Biochemist: The target is a WYL domain-containing protein from Aneurinibacillus.

Target sequence: MMNLFTYLGRTVEIIYLNGNGELSQRKIRLLSVKDGRIRAYCFKRRATRYFSVKNVLAMRPVNEKQVS

Starting nanobody, numbered sequentially: QVQLVESGGGLVQTGGSLRLSCAASGRTDSIYYIGWFRQAPGKEREFVSSILSDDGRTFYANSVKGRFTISRDNAKNTVYLQMNSLKAEDTAVYYCAAILRNREFRSKGNIIDYWGQGTQVTVSS

Predicted starting complex, target first:
Amino acid sequence: MMNLFTYLGRTVEIIYLNGNGELSQRKIRLLSVKDGRIRAYCFKRRATRYFSVKNVLAMRPVNEKQVS
Amino acid sequence: QVQLVESGGGLVQTGGSLRLSCAASGRTDSIYYIGWFRQAPGKEREFVSSILSDDGRTFYANSVKGRFTISRDNAKNTVYLQMNSLKAEDTAVYYCAAILRNREFRSKGNIIDYWGQGTQVTVSS
Repeated sequence: MMNLFTYLGRTVEIIYLNGNGELSQRKIRLLSVKDGRIRAYCFKRRATRYFSVKNVLAMRPVNEKQVS
Repeated sequence: QVQLVESGGGLVQTGGSLRLSCAASGRTDSIYYIGWFRQAPGKEREFVSSILSDDGRTFYANSVKGRFTISRDNAKNTVYLQMNSLKAEDTAVYYCAAILRNREFRSKGNIIDYWGQGTQVTVSS
């Protein structure tokens, strides 16, 4: 199990598996984790999105670059 | 600390079948995702099929649905890709790929943690 609580408020890259089996790499800022769901700001969409914890295959810190 | 070795490639006629194997060794208990990708000359590497360790969910690219089946033998730490009804457009080098759980990673944007060396599949008429 990933230690999601250590990353609350932080920007990470995730490997996410969508419902069609497609892998994507997403840059997000974790806002909260509840009931198997992650609420996060998605930098590509510039919006808050929900992600299923079970579909997050990996999570890693972002290099020190800030993204608007 | 994971090694992936593909095998089972070869020359086959259109309509034929092959079974590819991806044998994993090393820290295999850390593997969360095993996938097959392929690369034809002059093209980008593309997703073919994958299987998840935790719940056994399987996924297929639309171009191979109904023809390819991915499966896993946990006792042998080996994932298989059964390829039926092969077509000329299936000709490619096929690569096994793995994603580890909870991995620290600092390099740019690489989704896959480990790749195998590849095995050639050639489909002739």

Structural biologist: Every structure and binding effect here is computed, not measured.

Biochemist: Which direction does affinity move with Y33K and G109Y?

Structural biologist: Downward, by prediction. The binder's Tyr33, in CDR1, rests on target Leu23 and Leu57, while its Gly109, in CDR3, grazes target Gln25 and Arg60. The variant has no reliable pose. Charge beside leucines or bulk replacing glycine could be responsible.

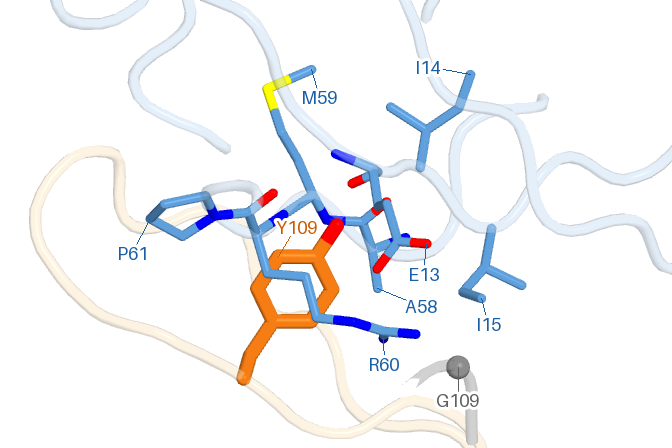
G109Y overlaid on the earlier pose near target Ile15 and Arg60, with the old side chain gray, the new orange and target residues blue. Only one of the repeated predictions is pictured each time, with dashes for its possible hydrogen bonds; some don't hold up in repeat predictions, and the text doesn't count them.

Biochemist: Rate L52M with I111V: positive, negative or null for affinity?

Structural biologist: Null, most likely. In CDR2, Met52 keeps leucine's contact with target Leu57 but loses Leu17. In CDR3, the smaller Val111 holds target Ile15 and Leu23 but releases Ser24 and Gln25. The pose shifts, and new packing by binder Arg103 and Phe105 may compensate. The starting sequence remains the working design.

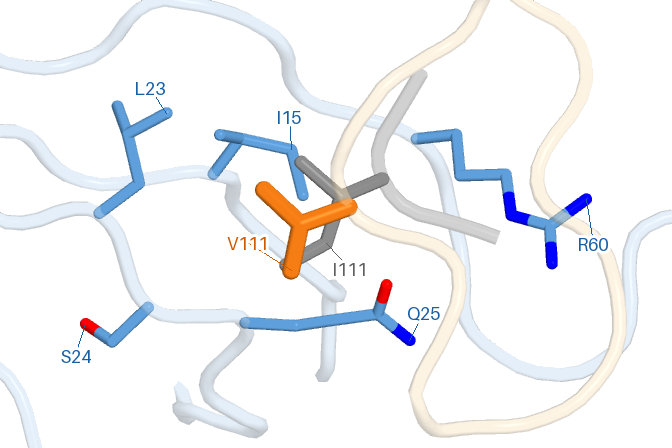
I111V beside target Ile15, Leu23, Ser24 and Gln25.

Biochemist: Is binding lost with Y33S and I111R?

Structural biologist: Yes, predicted binding declines. Binder Tyr33 and Ile111 both cover target Leu23, and without them no dependable pose emerges. Small, polar serine and charged arginine probably suit that greasy surface poorly, though their effects can't be separated.

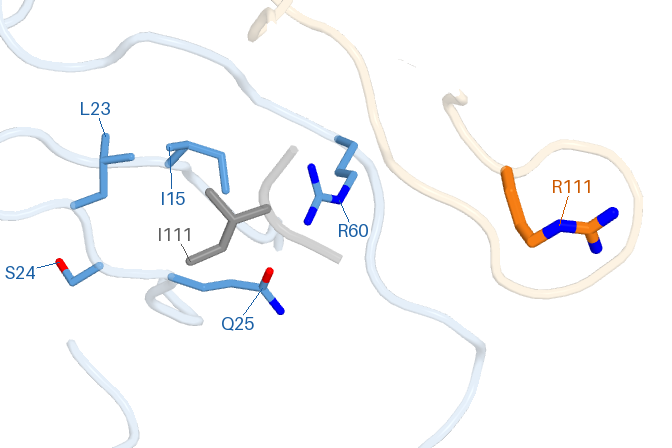
I111R overlaid on the earlier pose near target Ile15, Leu23 and Gln25.

Biochemist: How does L52I alone look for binding?

Structural biologist: Unremarkable, with modelled binding about unchanged. Isoleucine stays against target Leu17 but loses Leu57. The position seems to tolerate a differently branched hydrophobe, but the swap isn't kept.

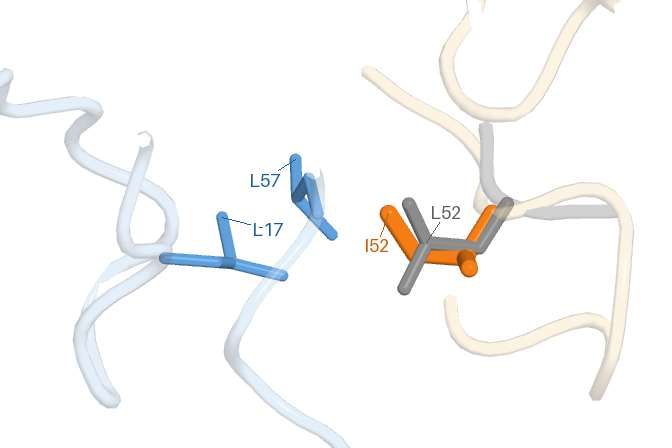
L52I with target Leu17 and Leu57.

Biochemist: Which way does affinity go with I112Y?

Structural biologist: Upward, in the prediction. Ile112, in CDR3, only brushes target Leu23, whereas tyrosine packs against it and hydrogen bonds to its backbone. A ring with a hydroxyl plausibly suits a strand offering both greasy and polar partners. The pose shifts too: binder Tyr33 and Ser50 bond to the backbone of target Gly21, and binder Phe47 meets target Glu22. This becomes the working design.

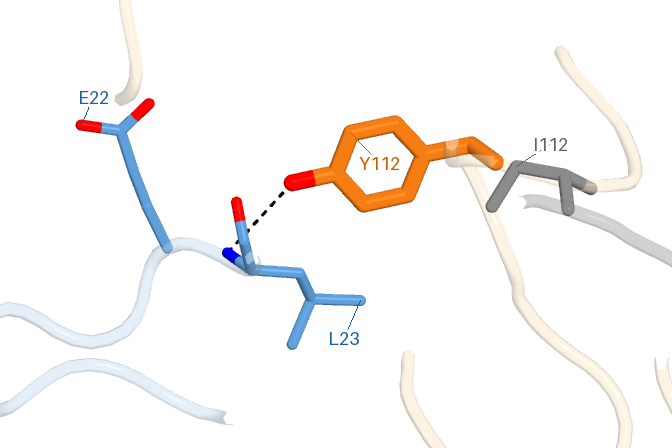
I112Y beside target Glu22 and Leu23.

Biochemist: How would you rate F105W, I111A and Y112V together?

Structural biologist: Strongly negative, most likely. Binder Phe105 lies across target strands, including Ile15, Met59 and Arg60, while binder Ile111 and Tyr112 cover target Leu23. The variant can't be placed with confidence. Shrinking both neighbors could uncover that leucine, and valine has no hydroxyl, but no swap is isolated.

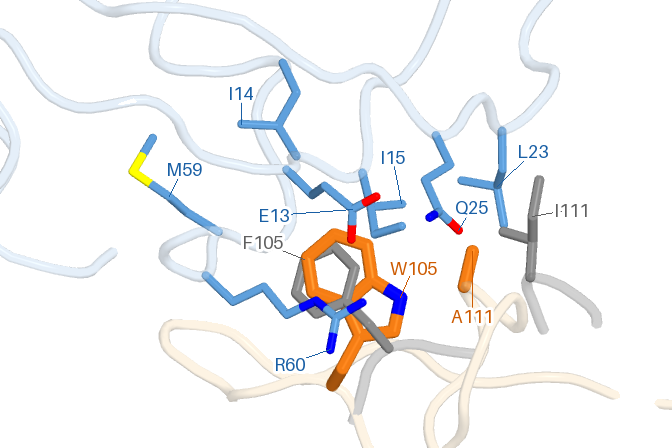
F105W and I111A near target Ile15, Leu23, Met59 and Arg60.

Biochemist: Is binding lost with Y32F, L52F and R101L?

Structural biologist: Yes, it's predicted to fall sharply. Binder Tyr32 leans on target Leu57, which binder Arg101 just skims, and binder Leu52 sits on target Leu17. No trustworthy pose remains, so the cause is unclear. Making side chains greasier seems insufficient, even beside leucines.

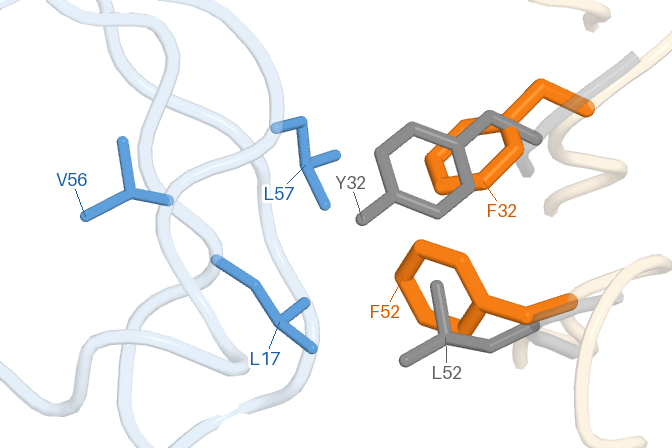
L52F and Y32F near target Leu17, Val56 and Leu57.

Biochemist: How do S50T and F59W look?

Structural biologist: Very poor; computed binding deteriorates greatly. Binder Ser50 bonds to the backbone of target Gly21, and binder Phe59 fits against target Leu17, Asn20 and Gly21. Both swaps add bulk and may crowd this turn, though there's no convincing pose to check.

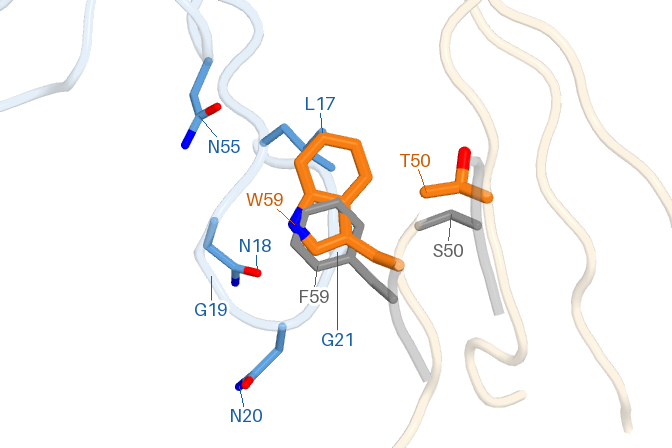
F59W and S50T near target Leu17, Asn20 and Gly21.

Biochemist: Where does affinity move with F105W and R106K?

Structural biologist: Upward, as modelled. Trp105 touches the same target residues as phenylalanine: Glu13 to Ile15, Gln25, and Ala58 to Arg60. Lys106 gives up arginine's backbone hydrogen bond to target Gln25, and binder Ile111 leaves target Ile15. The larger ring may cover the strands better, but the contacts don't explain the gain. Both swaps join the working design.

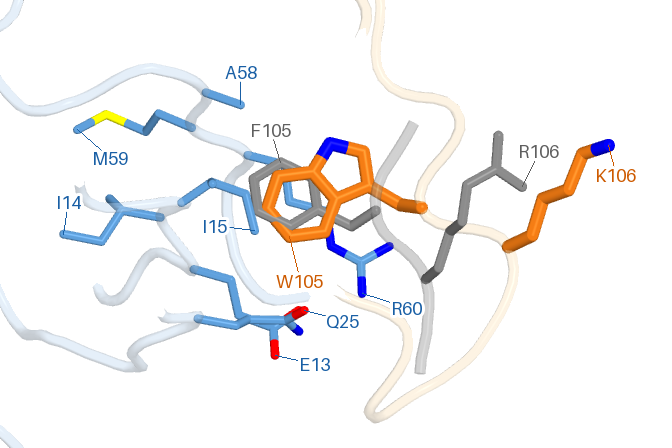
F105W and R106K near target Ile15, Gln25, Met59 and Arg60.

Biochemist: Positive, negative or null for L52I, N102Y and W105F?

Structural biologist: Most likely negative, by a wide margin. Ile52 keeps target Leu17, and Phe105 keeps tryptophan's partners. Binder Asn102 has no stable contact, and tyrosine there merely grazes target Met1. Meanwhile, binder Arg103 comes off target Ile15 and Ala58. That loss or the smaller ring at 105 may contribute.

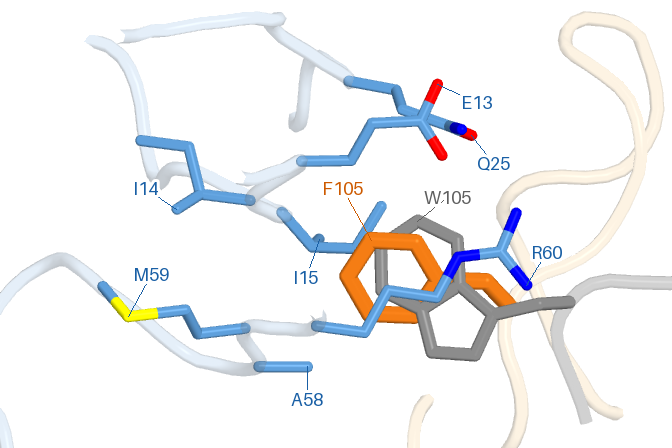
W105F beside target Glu13, Ile15, Met59 and Arg60.

Biochemist: Is binding lost with Y32A, L52I and N102Y?

Structural biologist: No, it's predicted to improve. In a shifted pose, Ala32 still touches target Leu57, and Ile52 reaches both Leu17 and Leu57. Tyr102 now nestles against target Met2 and Met59 and bonds to the backbone of Asn3. Binder Arg101 pairs backbone to backbone with target Met59, and binder Ile111 regains target Ile15, although binder Tyr33 and Phe47 leave target Gly21.

Two of these swaps also appear in the previous design, so context matters. Perhaps alanine makes room for the shift, but keeping Trp105 is another difference. All three enter the working design.

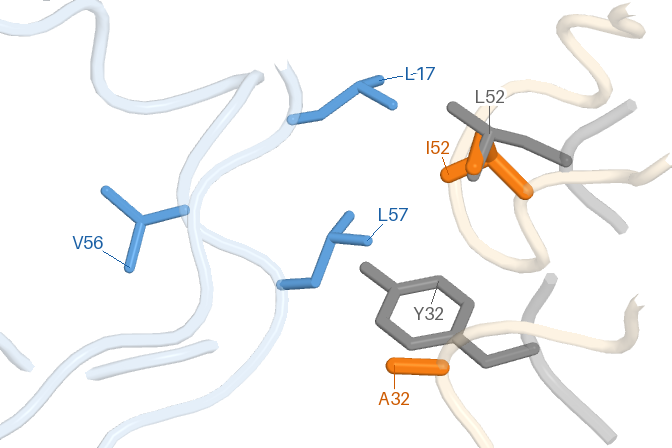
L52I and Y32A with target Leu17, Val56 and Leu57.

Biochemist: How does A32W with R101L look?

Structural biologist: Poor, with a large predicted drop. Trp32 still contacts target Leu57, but Leu101 loses the backbone bond to target Met59. The pose shifts, restoring contacts at target Gly21 while binder Ile52 leaves target Leu57 and binder Tyr102 leaves target Met2. Leucine has the same backbone groups as arginine, so the lost bond probably reflects loop placement.

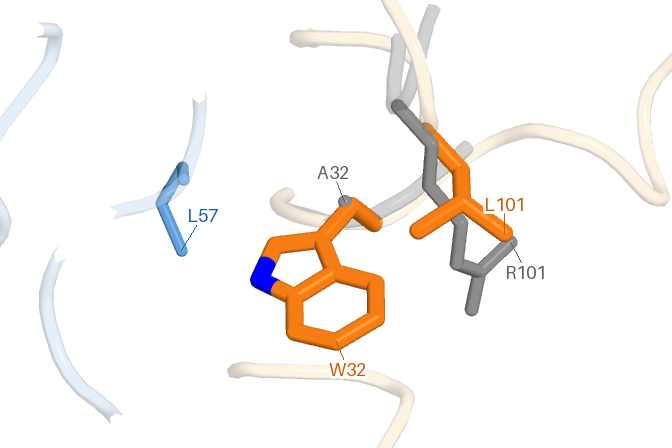
R101L and A32W near target Leu57, with the old binder overlaid on the new pose.

Biochemist: Which direction does R57K take affinity?

Structural biologist: Steeply downward, by prediction. Arg57, in CDR2, packs against Lys54 in a target helix and hydrogen bonds to its backbone and to Asn55, despite the nearby positive charge. Lysine makes no lasting contact. Since charge is conserved, arginine's reach and its several hydrogen bond donors are probably what matter.

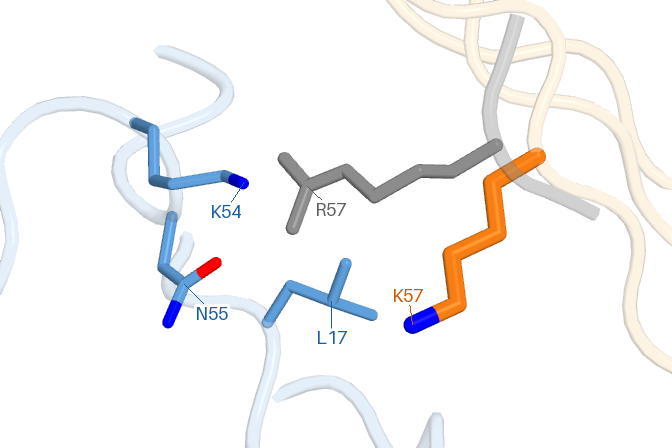
R57K near target Leu17, Lys54 and Asn55.

Biochemist: What's your rating for R103K, Y112R and D113R?

Structural biologist: Very negative, most likely. Binder position 103 trades packing on target Arg60 for a glancing touch on Met2. Arg112 loses tyrosine's hold on target Leu23, which Arg113 only skims, where aspartate had no stable contact. The pose shifts, weakening the hold on target Leu57 and Met59. Added positive charge seems a poor substitute for a ring on leucine.

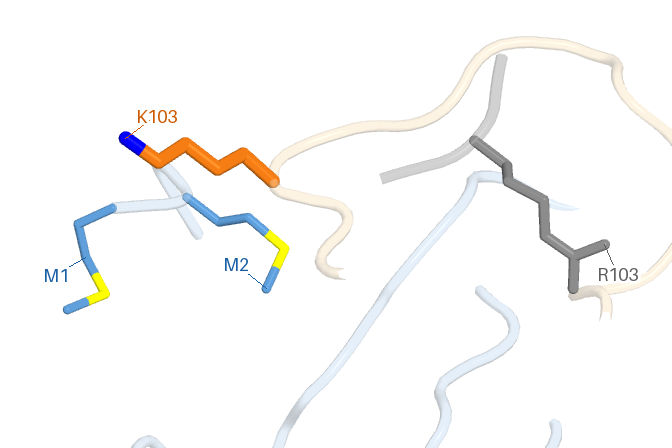
R103K near target Met1 and Met2, with the old binder overlaid on the new pose.

Biochemist: Is binding lost with R57T and Y102L?

Structural biologist: Yes, expected binding declines steeply. Thr57 loses target Lys54 and Asn55, probably being too short. Leu102 keeps none of tyrosine's contacts with target Met2, Asn3 and Met59, and binder Arg101 loses its backbone bond. Contacts regained around target Gly21 apparently don't compensate.

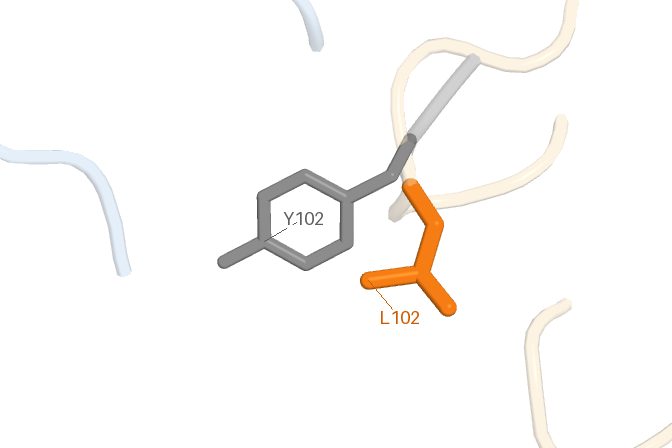
Y102L, with the old binder overlaid on the new pose and no target residue close enough to draw.

Biochemist: How do W105Q and D113Q look?

Structural biologist: Unremarkable; predicted binding holds about level. In the working design, binder Trp105 now lies on target Pro61, Val62 and Asn63. Glutamine exchanges that packing for a hydrogen bond to target Arg60, perhaps an even trade. Binder position 113 makes no consistent contact either way. Neither swap is kept.

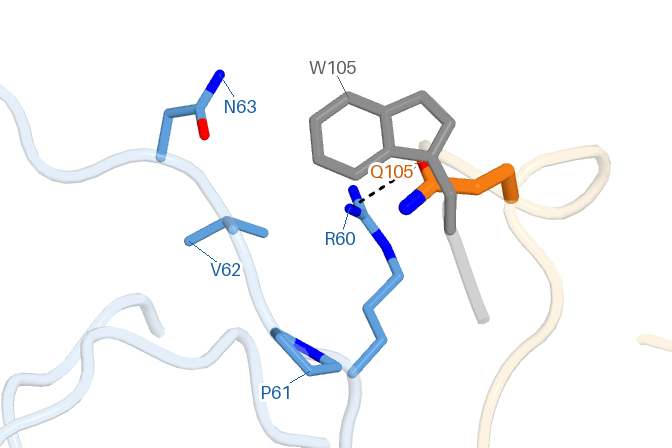
W105Q beside target Arg60, Pro61, Val62 and Asn63.

Biochemist: Which way does affinity move with R57K and W105F?

Structural biologist: Downward, in the model. Lys57 again drops target Lys54 and Asn55, while Phe105 loses tryptophan's packing without gaining a hydrogen bond. R57K alone could account for a decline, though the contacts don't explain why this one is milder.

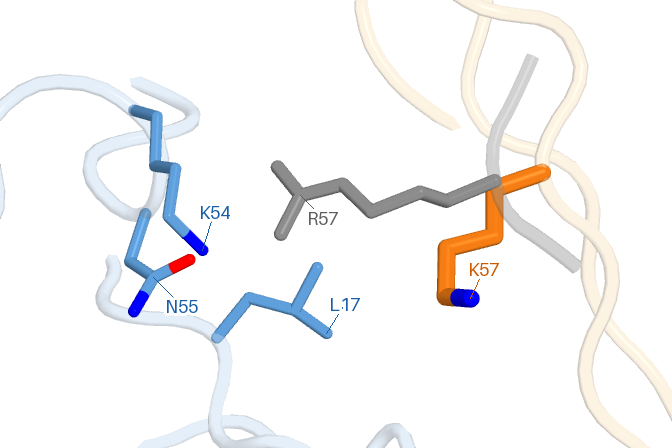
R57K with target Leu17, Lys54 and Asn55.

Biochemist: And your rating for I52Y with R101M?

Structural biologist: Negative, most likely. Tyr52 keeps target Leu17 and Leu57 and adds a bond to the backbone of Lys54. But Met101 loses the pairing with target Met59 and only brushes Leu57. As the pose shifts, binder Ala32 leaves target Leu57 and binder Tyr102 leaves target Met2. Those losses seem to outweigh the new bond.

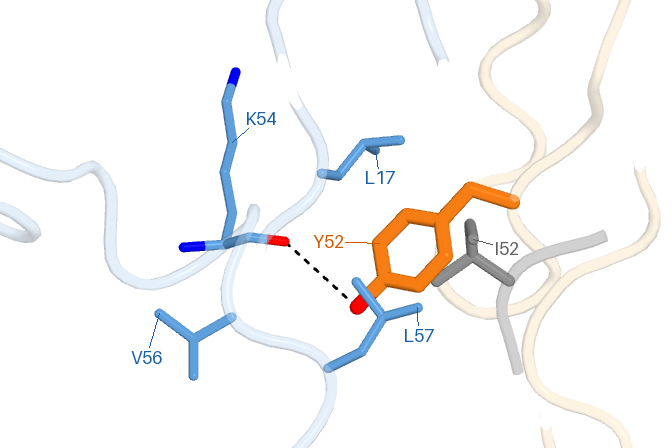
I52Y among target Leu17, Lys54, Val56 and Leu57.

Biochemist: Which design is best overall?

Structural biologist: The one carrying Y32A, L52I, N102Y, F105W, R106K and I112Y. Its predicted binding is far better than the starting nanobody's, with moderate confidence in the interface.

Final sequence: QVQLVESGGGLVQTGGSLRLSCAASGRTDSIAYIGWFRQAPGKEREFVSSIISDDGRTFYANSVKGRFTISRDNAKNTVYLQMNSLKAEDTAVYYCAAILRYREWKSKGNIYDYWGQGTQVTVSS

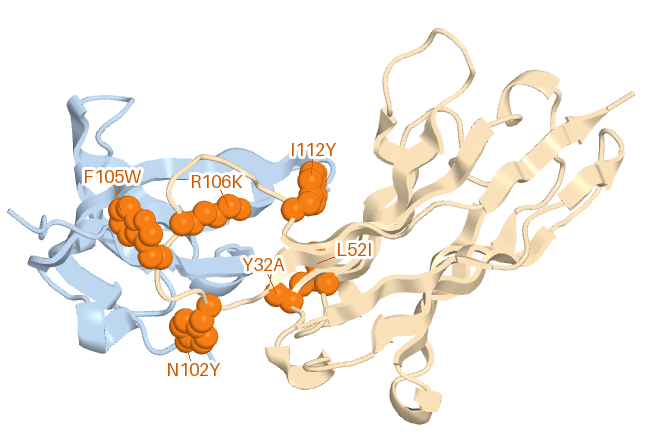
The final complex, with the target pale blue, the binder pale orange and side chains that differ from the start as orange spheres.

Biochemist: So what does this target want from a binder?

Structural biologist: The predictions favor hydrophobic cover for target Ile15, Leu17, Leu23 and Leu57. The binder supplies it with small Ala32, aliphatic Ile52 and Ile111, and aromatic Tyr33, Phe59 and Tyr112. Around that patch, they favor binder Arg57 bonding to target Lys54 and Asn55, binder Tyr102 against target Met2 and Met59, and binder Arg101 pairing with that Met59's backbone. Binder Arg103 rests on target Arg60, and position 105 accepts tryptophan or, seemingly, glutamine.

They disfavor replacing binder Arg57, even with lysine. They also disfavor charge at binder positions 33, 111 or 112, extra bulk at 50 and 59, and hydrophobic replacements at 101, although those warnings come from combined swaps. The clearest single-swap evidence is for Arg57 and Tyr112.